Designing a helical minibinder against a HipA family toxin

The target is a HipA family toxin of a type II toxin-antitoxin system from Caudoviricetes, and the sequence used may be just one domain of it.

Target sequence: MLEHNWKYERYKDEYLGKSHKFLENELNYYTKKLDKLQHKLEINRKNMTYINKYFNRMSERKYLWKINAIEEILNEYNSKYKLGSVL

The site is helical and rich in aromatic residues and lysines, including the stretches from Asn25 to Lys40 and from Tyr50 to Tyr63. The binder, a 77-residue miniprotein, faces it with its first two helices.

Starting binder: SEKAYEKIMKRFPKAFEKILKKKGIKSEKEIERLYEKGFDIWDQIDDAMDRSRRKGVSDESAEKAVDAIFDRLALLQ

Here is the predicted structure of the unmutated complex.
């Protein structure tokens, strides 16, 4: 479903116009943050309250969307370089 | 800082739970609306910490900004 599409576009807007290096640093940061959160959720699955689980799963979704937005922009940058070097 | 962020994110679910208990809401629609409003505040806190990390602002300044956002939970009562 696309009911959270506006949040994805908001995150994409956050990263448009940023340098390749900035985006790589952000990608690394959120990838590590997501991995840590998913591990926390897996280990504590039975011991977390519903409310705690709810907010942490919403963060999980947010970080995944940020990662996807950054990767989309980086792919566009790489496509520009590819197109520009084709003879 | 990471330590201040973790403290706030531990406090948030407990504070939200107290609000839910105090209000005693029975309607699933009203509970869902409260969770959406709670998530907006949670997301704003997370965004504020990310901005502080990127800008390298002092820990005290970052904590002040996050505490102000966290205090918005009282508006859900």

Every structure here, and every gain, loss or tie, is computed rather than measured. Each mutant is made from the running best and compared with it.

1. The binder's Tyr35, in helix 2, rests against the target's Tyr50, Ile51 and Tyr54. Does Y35F send predicted binding up, down, or leave it flat? Flat, so the starting design stays. Phenylalanine meets the same residues, which suggests that the hydroxyl adds little on this hydrophobic patch.

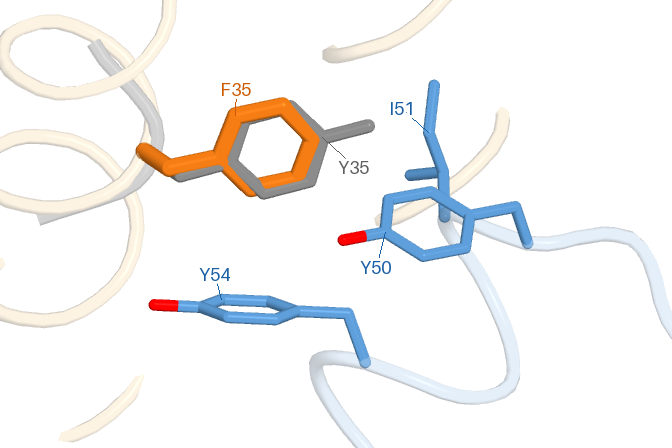
Y35F beside the target's Tyr50, Ile51 and Tyr54, with the old side chain gray, the new one orange and target residues blue. Dashes in these pictures mark polar contacts in a single prediction; the text counts only contacts that most of the models share.

2. The binder's Phe39, in helix 2, lies against the target's Met58. Is F39N predicted to strengthen the binder's hold? Yes, and this mutant becomes the running best. Asparagine still touches Met58, so the contacts alone do not explain the gain. A smaller, polar side chain may let the helix settle more comfortably.

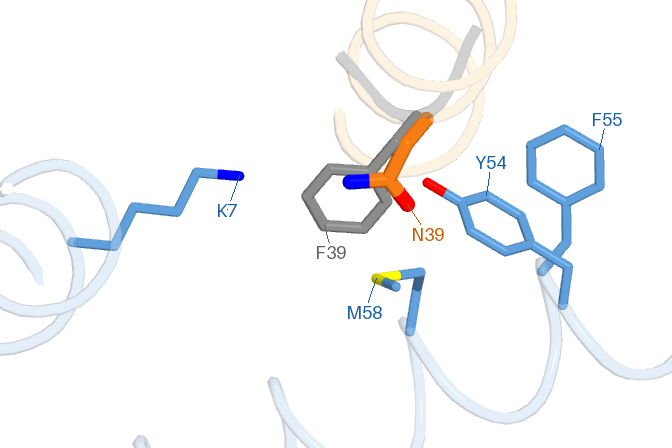
F39N with the target's Lys7, Tyr54, Phe55 and Met58.

3. The binder's Glu2, at the start of helix 1, forms a salt bridge with the target's Lys36. Is E2D worth synthesizing for tighter binding? Probably not; predicted binding looks unchanged, and Glu2 stays. The shorter aspartate only grazes Lys36, while the binder's Asp43 gains a salt bridge to the target's Lys7. Either these changes offset each other or the original pairing matters little.

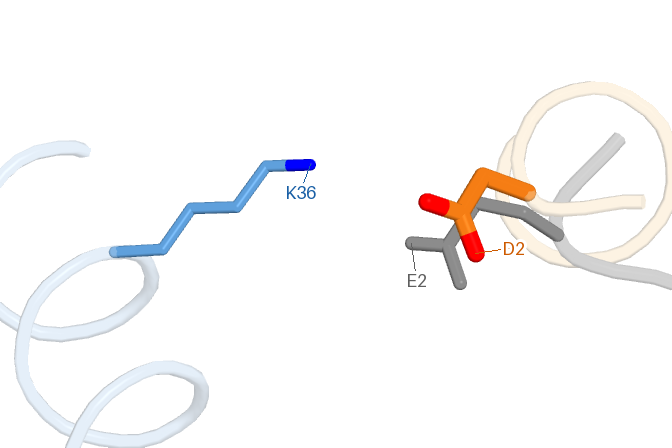
E2D near the target's Lys36.

4. The binder's Asp50, in helix 2, hydrogen-bonds to and leans on the target's Tyr30 and pairs with its Lys33. Which way does D50G move predicted binding? Down, by a wide margin, and it is discarded. Glycine keeps no lasting contact with the target. The likely cost is the loss of a carboxylate that suits both a hydroxyl and a positive charge, and glycine may also loosen the helix.

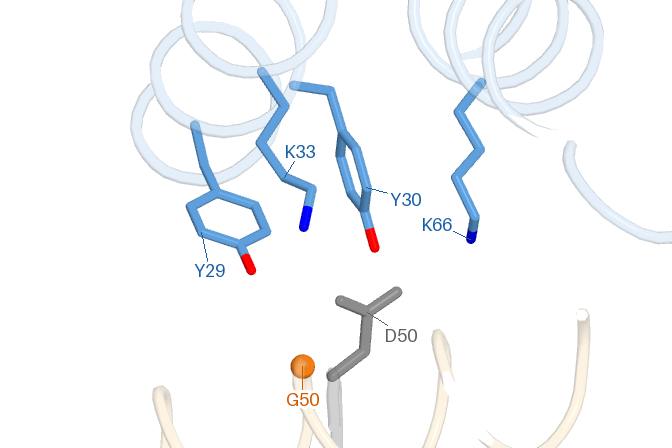
D50G with the target's Tyr29, Tyr30, Lys33 and Lys66.

5. The binder's Arg54, in helix 2, forms salt bridges with the target's Glu14 and Glu26, though it also sits near the like-charged Lys66. Does R54Q tighten the modelled grip? No, it weakens, so Arg54 stays. Glutamine finds no steady partner, and more distant links go too, including the binder's Glu2 to the target's Lys36 and its Tyr5 to the target's Tyr63. Attraction to the glutamates apparently outweighs repulsion from the lysine.

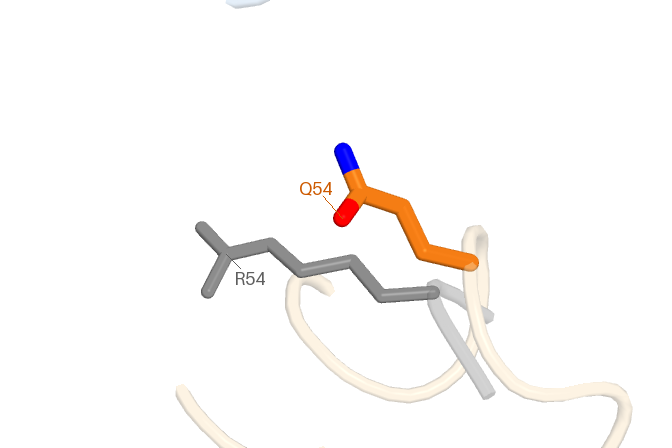
R54Q, with the old binder laid onto the new pose and no target residue close enough to draw.

6. The binder's Met9, in helix 1, just brushes the target's Lys40 and Asn56, while its Tyr35 covers the target's Tyr50, Ile51 and Tyr54. Would M9W+Y35L be worth making? Probably not; computed binding is about the same, and neither replacement is kept. Tryptophan lies against the target's Asn56 and hydrogen-bonds to it, and leucine trades Tyr50 for Phe55. The binder's Asp46 and Asp50 lose their packing against target tyrosines, so gains and losses may cancel.

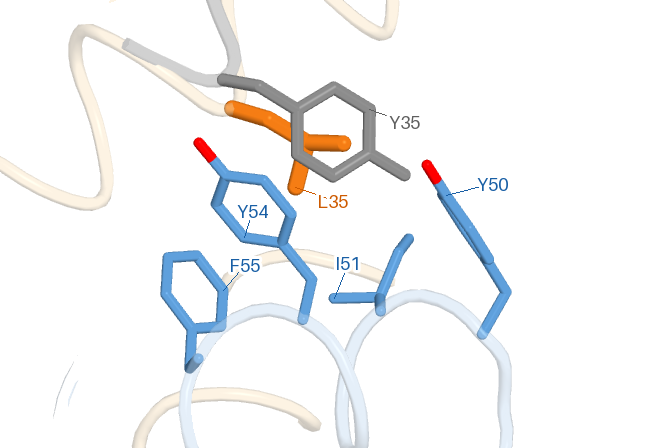
Y35L among the target's Tyr50, Ile51, Tyr54 and Phe55.

7. In helix 2, the binder's Glu36 skims the target's Tyr54, and its Asn39 touches the target's Met58. Is predicted binding up, down, or flat with E36N+N39A? Flat, and the running best is unchanged. Asn36 has no steady contact, while alanine still reaches Met58. This suggests that a small side chain is enough at position 39, although the replacements are tested only together.

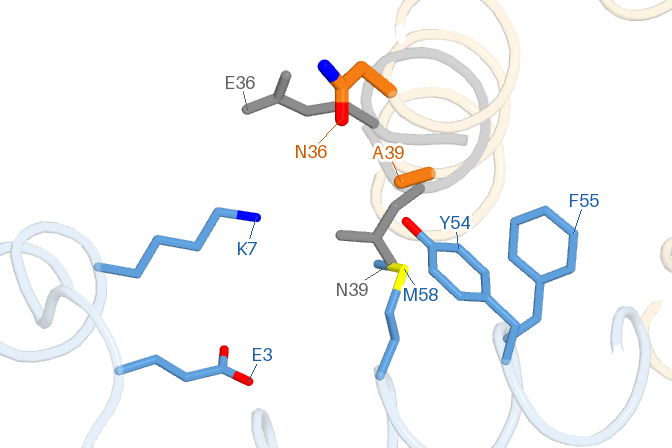
E36N+N39A with the target's Glu3, Lys7, Tyr54, Phe55 and Met58.

8. The binder's Phe12, in helix 1, sits against the target's Phe55. Is F12M expected to strengthen binding? No, predicted binding is far weaker, and Phe12 stays. Methionine still touches Phe55, but the binder's Trp42 loses its hydrogen bonds to the target's Ser59 and the Phe55 backbone, and its Asn39 leaves the target's Met58. The rigid ring may brace the neighboring side chains in a way that flexible methionine cannot.

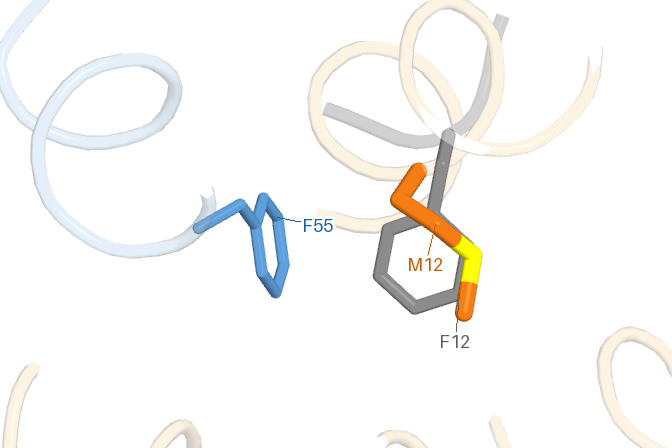
F12M against the target's Phe55.

9. In helix 2, the binder's Asp43 holds the target's Lys62 through a salt bridge, packing and a backbone hydrogen bond. Its Asp46 pairs with the target's Lys33 and Lys62, and lies against and hydrogen-bonds to Tyr63. Is D43R+D46A a candidate for tighter binding? No, it is predicted to bind far worse and is dropped. The mutant cannot be placed on the target with confidence, so its contacts are unknown. Removing acids and adding a positive charge beside lysines is a plausible cause, but the blame cannot be divided.

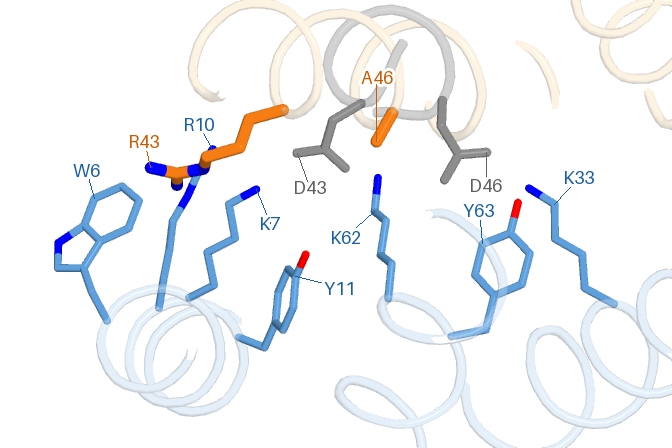
D43R+D46A laid onto the earlier design's pose, with target residues including Lys7, Arg10, Lys33, Lys62 and Tyr63.

10. The binder's Tyr5, in helix 1, hydrogen-bonds to the target's Tyr63, as does its Asp46, which also bridges the target's Lys33 and Lys62. Where does Y5D+D46R take predicted binding? Down, so the running best stands. Asp5 scarcely reaches Lys33. Arg46 keeps a hydrogen bond to Tyr63 but gives up the salt bridges and puts a positive charge near Lys33. That repulsion probably contributes, though losing the tyrosine may also count.

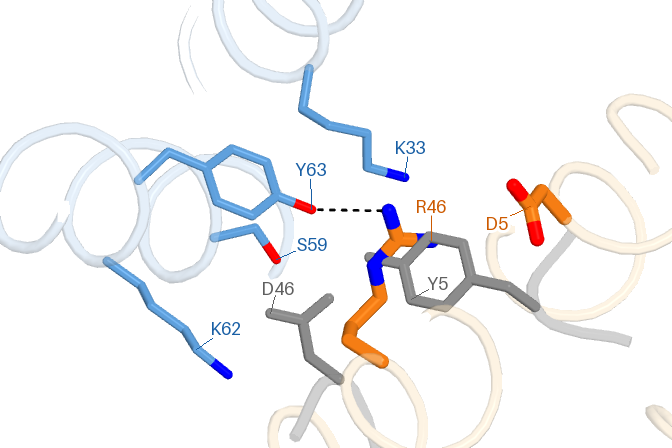
Y5D+D46R with the target's Lys33, Ser59, Lys62 and Tyr63.

11. The binder's Asn39 rests on the target's Met58. Does N39I improve the predicted hold? No, it gets weaker, and Asn39 stays. Isoleucine touches the target's Tyr54 as well as Met58, but the binder's Asp43 stops packing against the target's Lys62, and its Asp46 loses the target's Tyr63. Taken with phenylalanine and alanine, this suggests that hydrophobic bulk here interferes with the seating of helix 2.

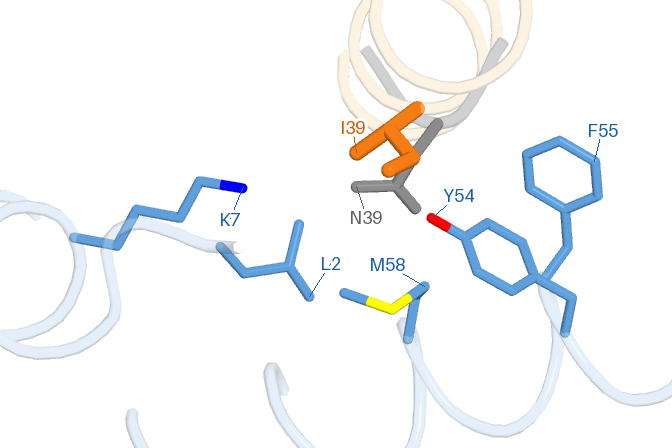
N39I with the target's Leu2, Lys7, Tyr54, Phe55 and Met58.

12. The binder's Phe16, in helix 1, contacts the target's Ile51 and Phe55. Is F16Y worth synthesizing? Probably not; modelled binding stays roughly where it was, and Phe16 remains. Tyrosine keeps Ile51 but leaves Phe55, which the binder's Pro13 and Asn39 now touch. Those neighbors may make up the difference.

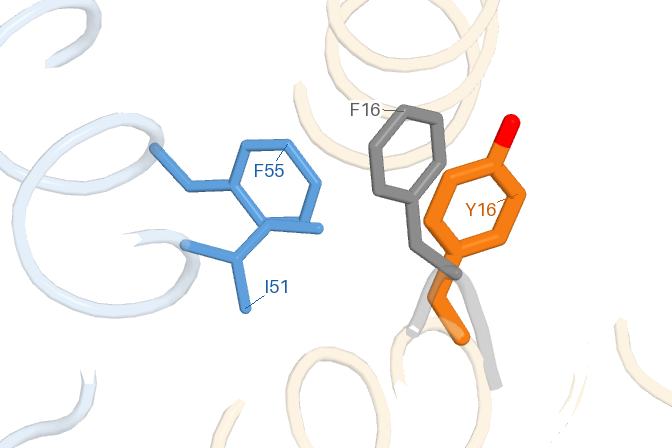
F16Y beside the target's Ile51 and Phe55.

13. In helix 2, the binder's Asp47 pairs with the target's Lys62, and its Asp50 engages the target's Tyr30 and Lys33. Up, down, or flat for predicted binding with D47W+D50F? Sharply down, and the pair is rejected. Tryptophan lies against the target's Arg10, Tyr11 and Glu14, and phenylalanine against Glu14 and Tyr15. The binder's Asp46 also loses its bonds to the target's Lys33 and Tyr63. The new packing seems a poor substitute for the charged network, consistent with D50G.

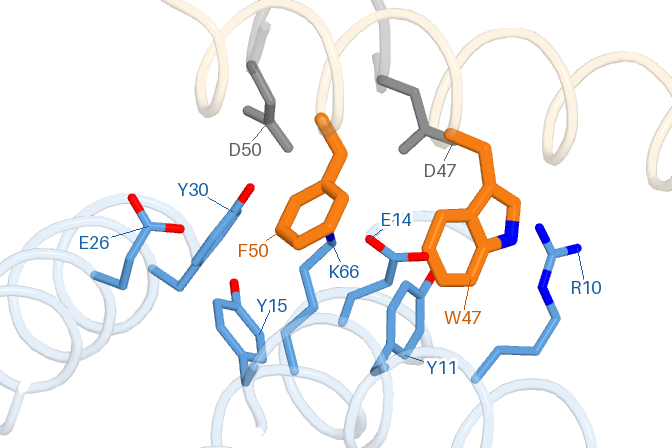
D47W+D50F with target residues including Arg10, Tyr11, Glu14, Tyr15 and Tyr30.

14. The binder's Pro13, in helix 1, touches the target's Asn52. Its Arg53, in helix 2, pairs with the target's Glu26 and leans on Tyr29. Is P13L+R53I predicted to bind more tightly? Yes, and it becomes the running best. Leucine spreads across the target's Ile51, Asn52 and Phe55, while isoleucine only grazes Tyr29. The binder's Glu6 gains a salt bridge to the target's Lys40, though its Phe16 and Trp42 lose some contacts. Leucine's wider hydrophobic reach and better helix propensity are a plausible explanation, but neither replacement is tested alone.

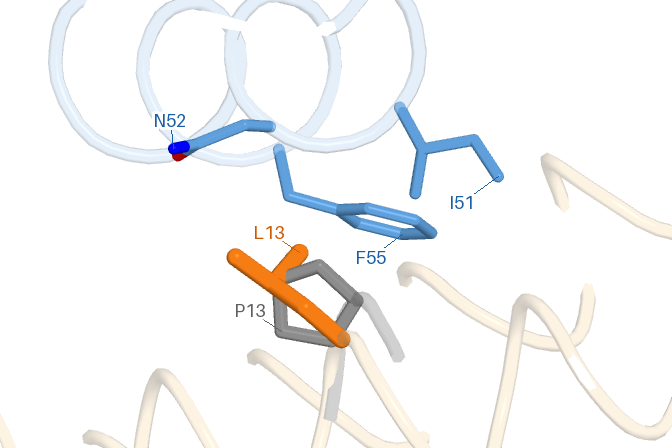
P13L with the target's Ile51, Asn52 and Phe55.

15. The binder's Tyr5 hydrogen-bonds to the target's Tyr63, and its Gly38, in helix 2, makes faint contact with the target's Phe55. Would Y5E+G38A repay synthesis? Probably not; predicted binding is about level, and neither is carried forward. Glutamate forms a salt bridge with the target's Lys33, and alanine settles against Phe55. Meanwhile the binder's Leu13 leaves Phe55 and its Glu6 loses the target's Lys40, so the exchange appears even.

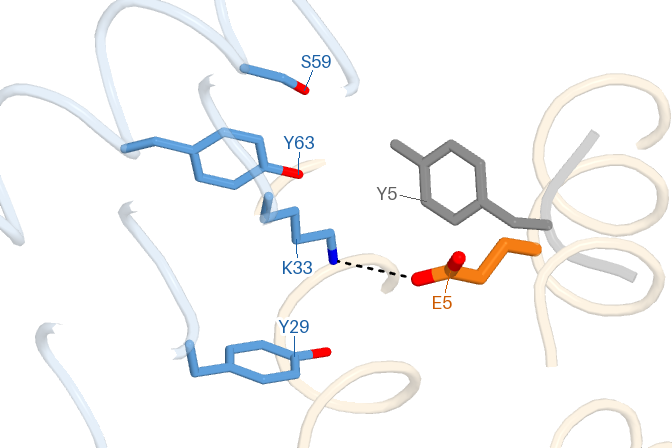
Y5E with the target's Tyr29, Lys33, Ser59 and Tyr63.

16. The binder's Met9 now lies against the target's Phe55, and its Asp40, in helix 2, barely reaches the target's Lys7. Does M9F+D40E move predicted binding up, down, or not at all? Up, and both replacements are kept. Phenylalanine covers the target's Phe55 and Asn56, Glu40 has no steady contact, and the binder's Tyr5 gains packing against the target's Lys33. The new ring may be responsible, but it is not tested alone, and tryptophan here brought no net gain when paired with Y35L.

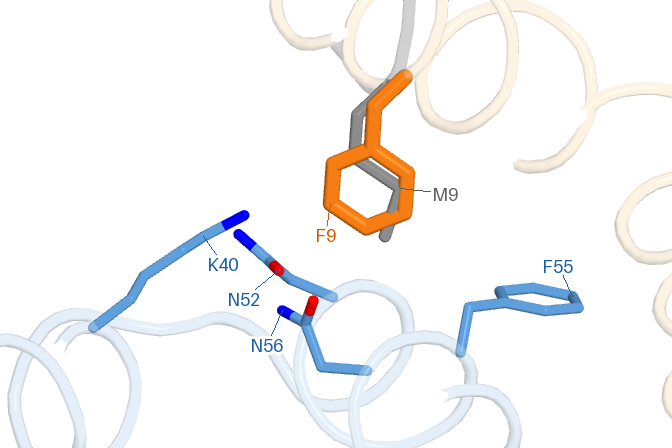
M9F with the target's Lys40, Asn52, Phe55 and Asn56.

The best design overall carries M9F+P13L+F39N+D40E+R53I. It is predicted to bind far better than the starting design, and its modelled interface is confident.

Final binder: SEKAYEKIFKRFLKAFEKILKKKGIKSEKEIERLYEKGNEIWDQIDDAMDRSIRKGVSDESAEKAVDAIFDRLALLQ

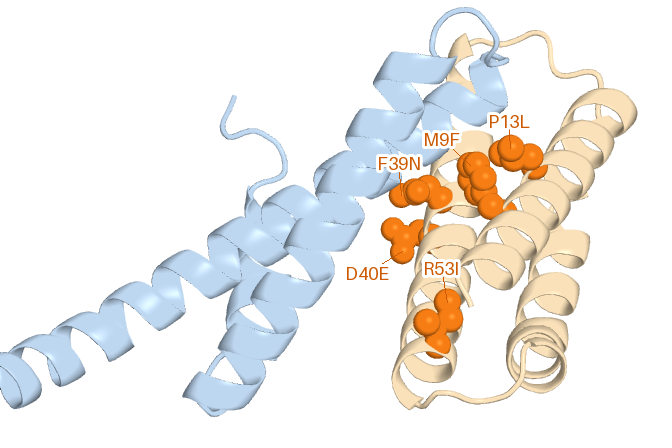
The final complex, with the target pale blue, the binder pale orange and the side chains that differ from the start shown as orange spheres.

The predictions favor a binder that covers the target's hydrophobic patch around Ile51 and Phe55. Phe12 is the clearest requirement there, joined in the best design by Phe9, Leu13, Phe16, Leu20 and Tyr35. Binder positions 16 and 35 accept either phenylalanine or tyrosine. Position 39, facing the target's Met58, does best with a small side chain such as asparagine, and the binder's nearby Trp42 supplies a hydrogen bond to the target's Ser59.

The predictions also favor matched charges along helix 2. Acids at binder positions 43, 46, 47 and 50 meet the target's Lys33, Lys62 and neighboring tyrosines, with Asp50 the only one tested alone. Arg54 pairs with the target's Glu26, whereas Arg53 appears dispensable. The changes to avoid are methionine at position 12, hydrophobic bulk at 39, loss of the positive charge at 54, and neutral or positive side chains in place of the acidic cluster.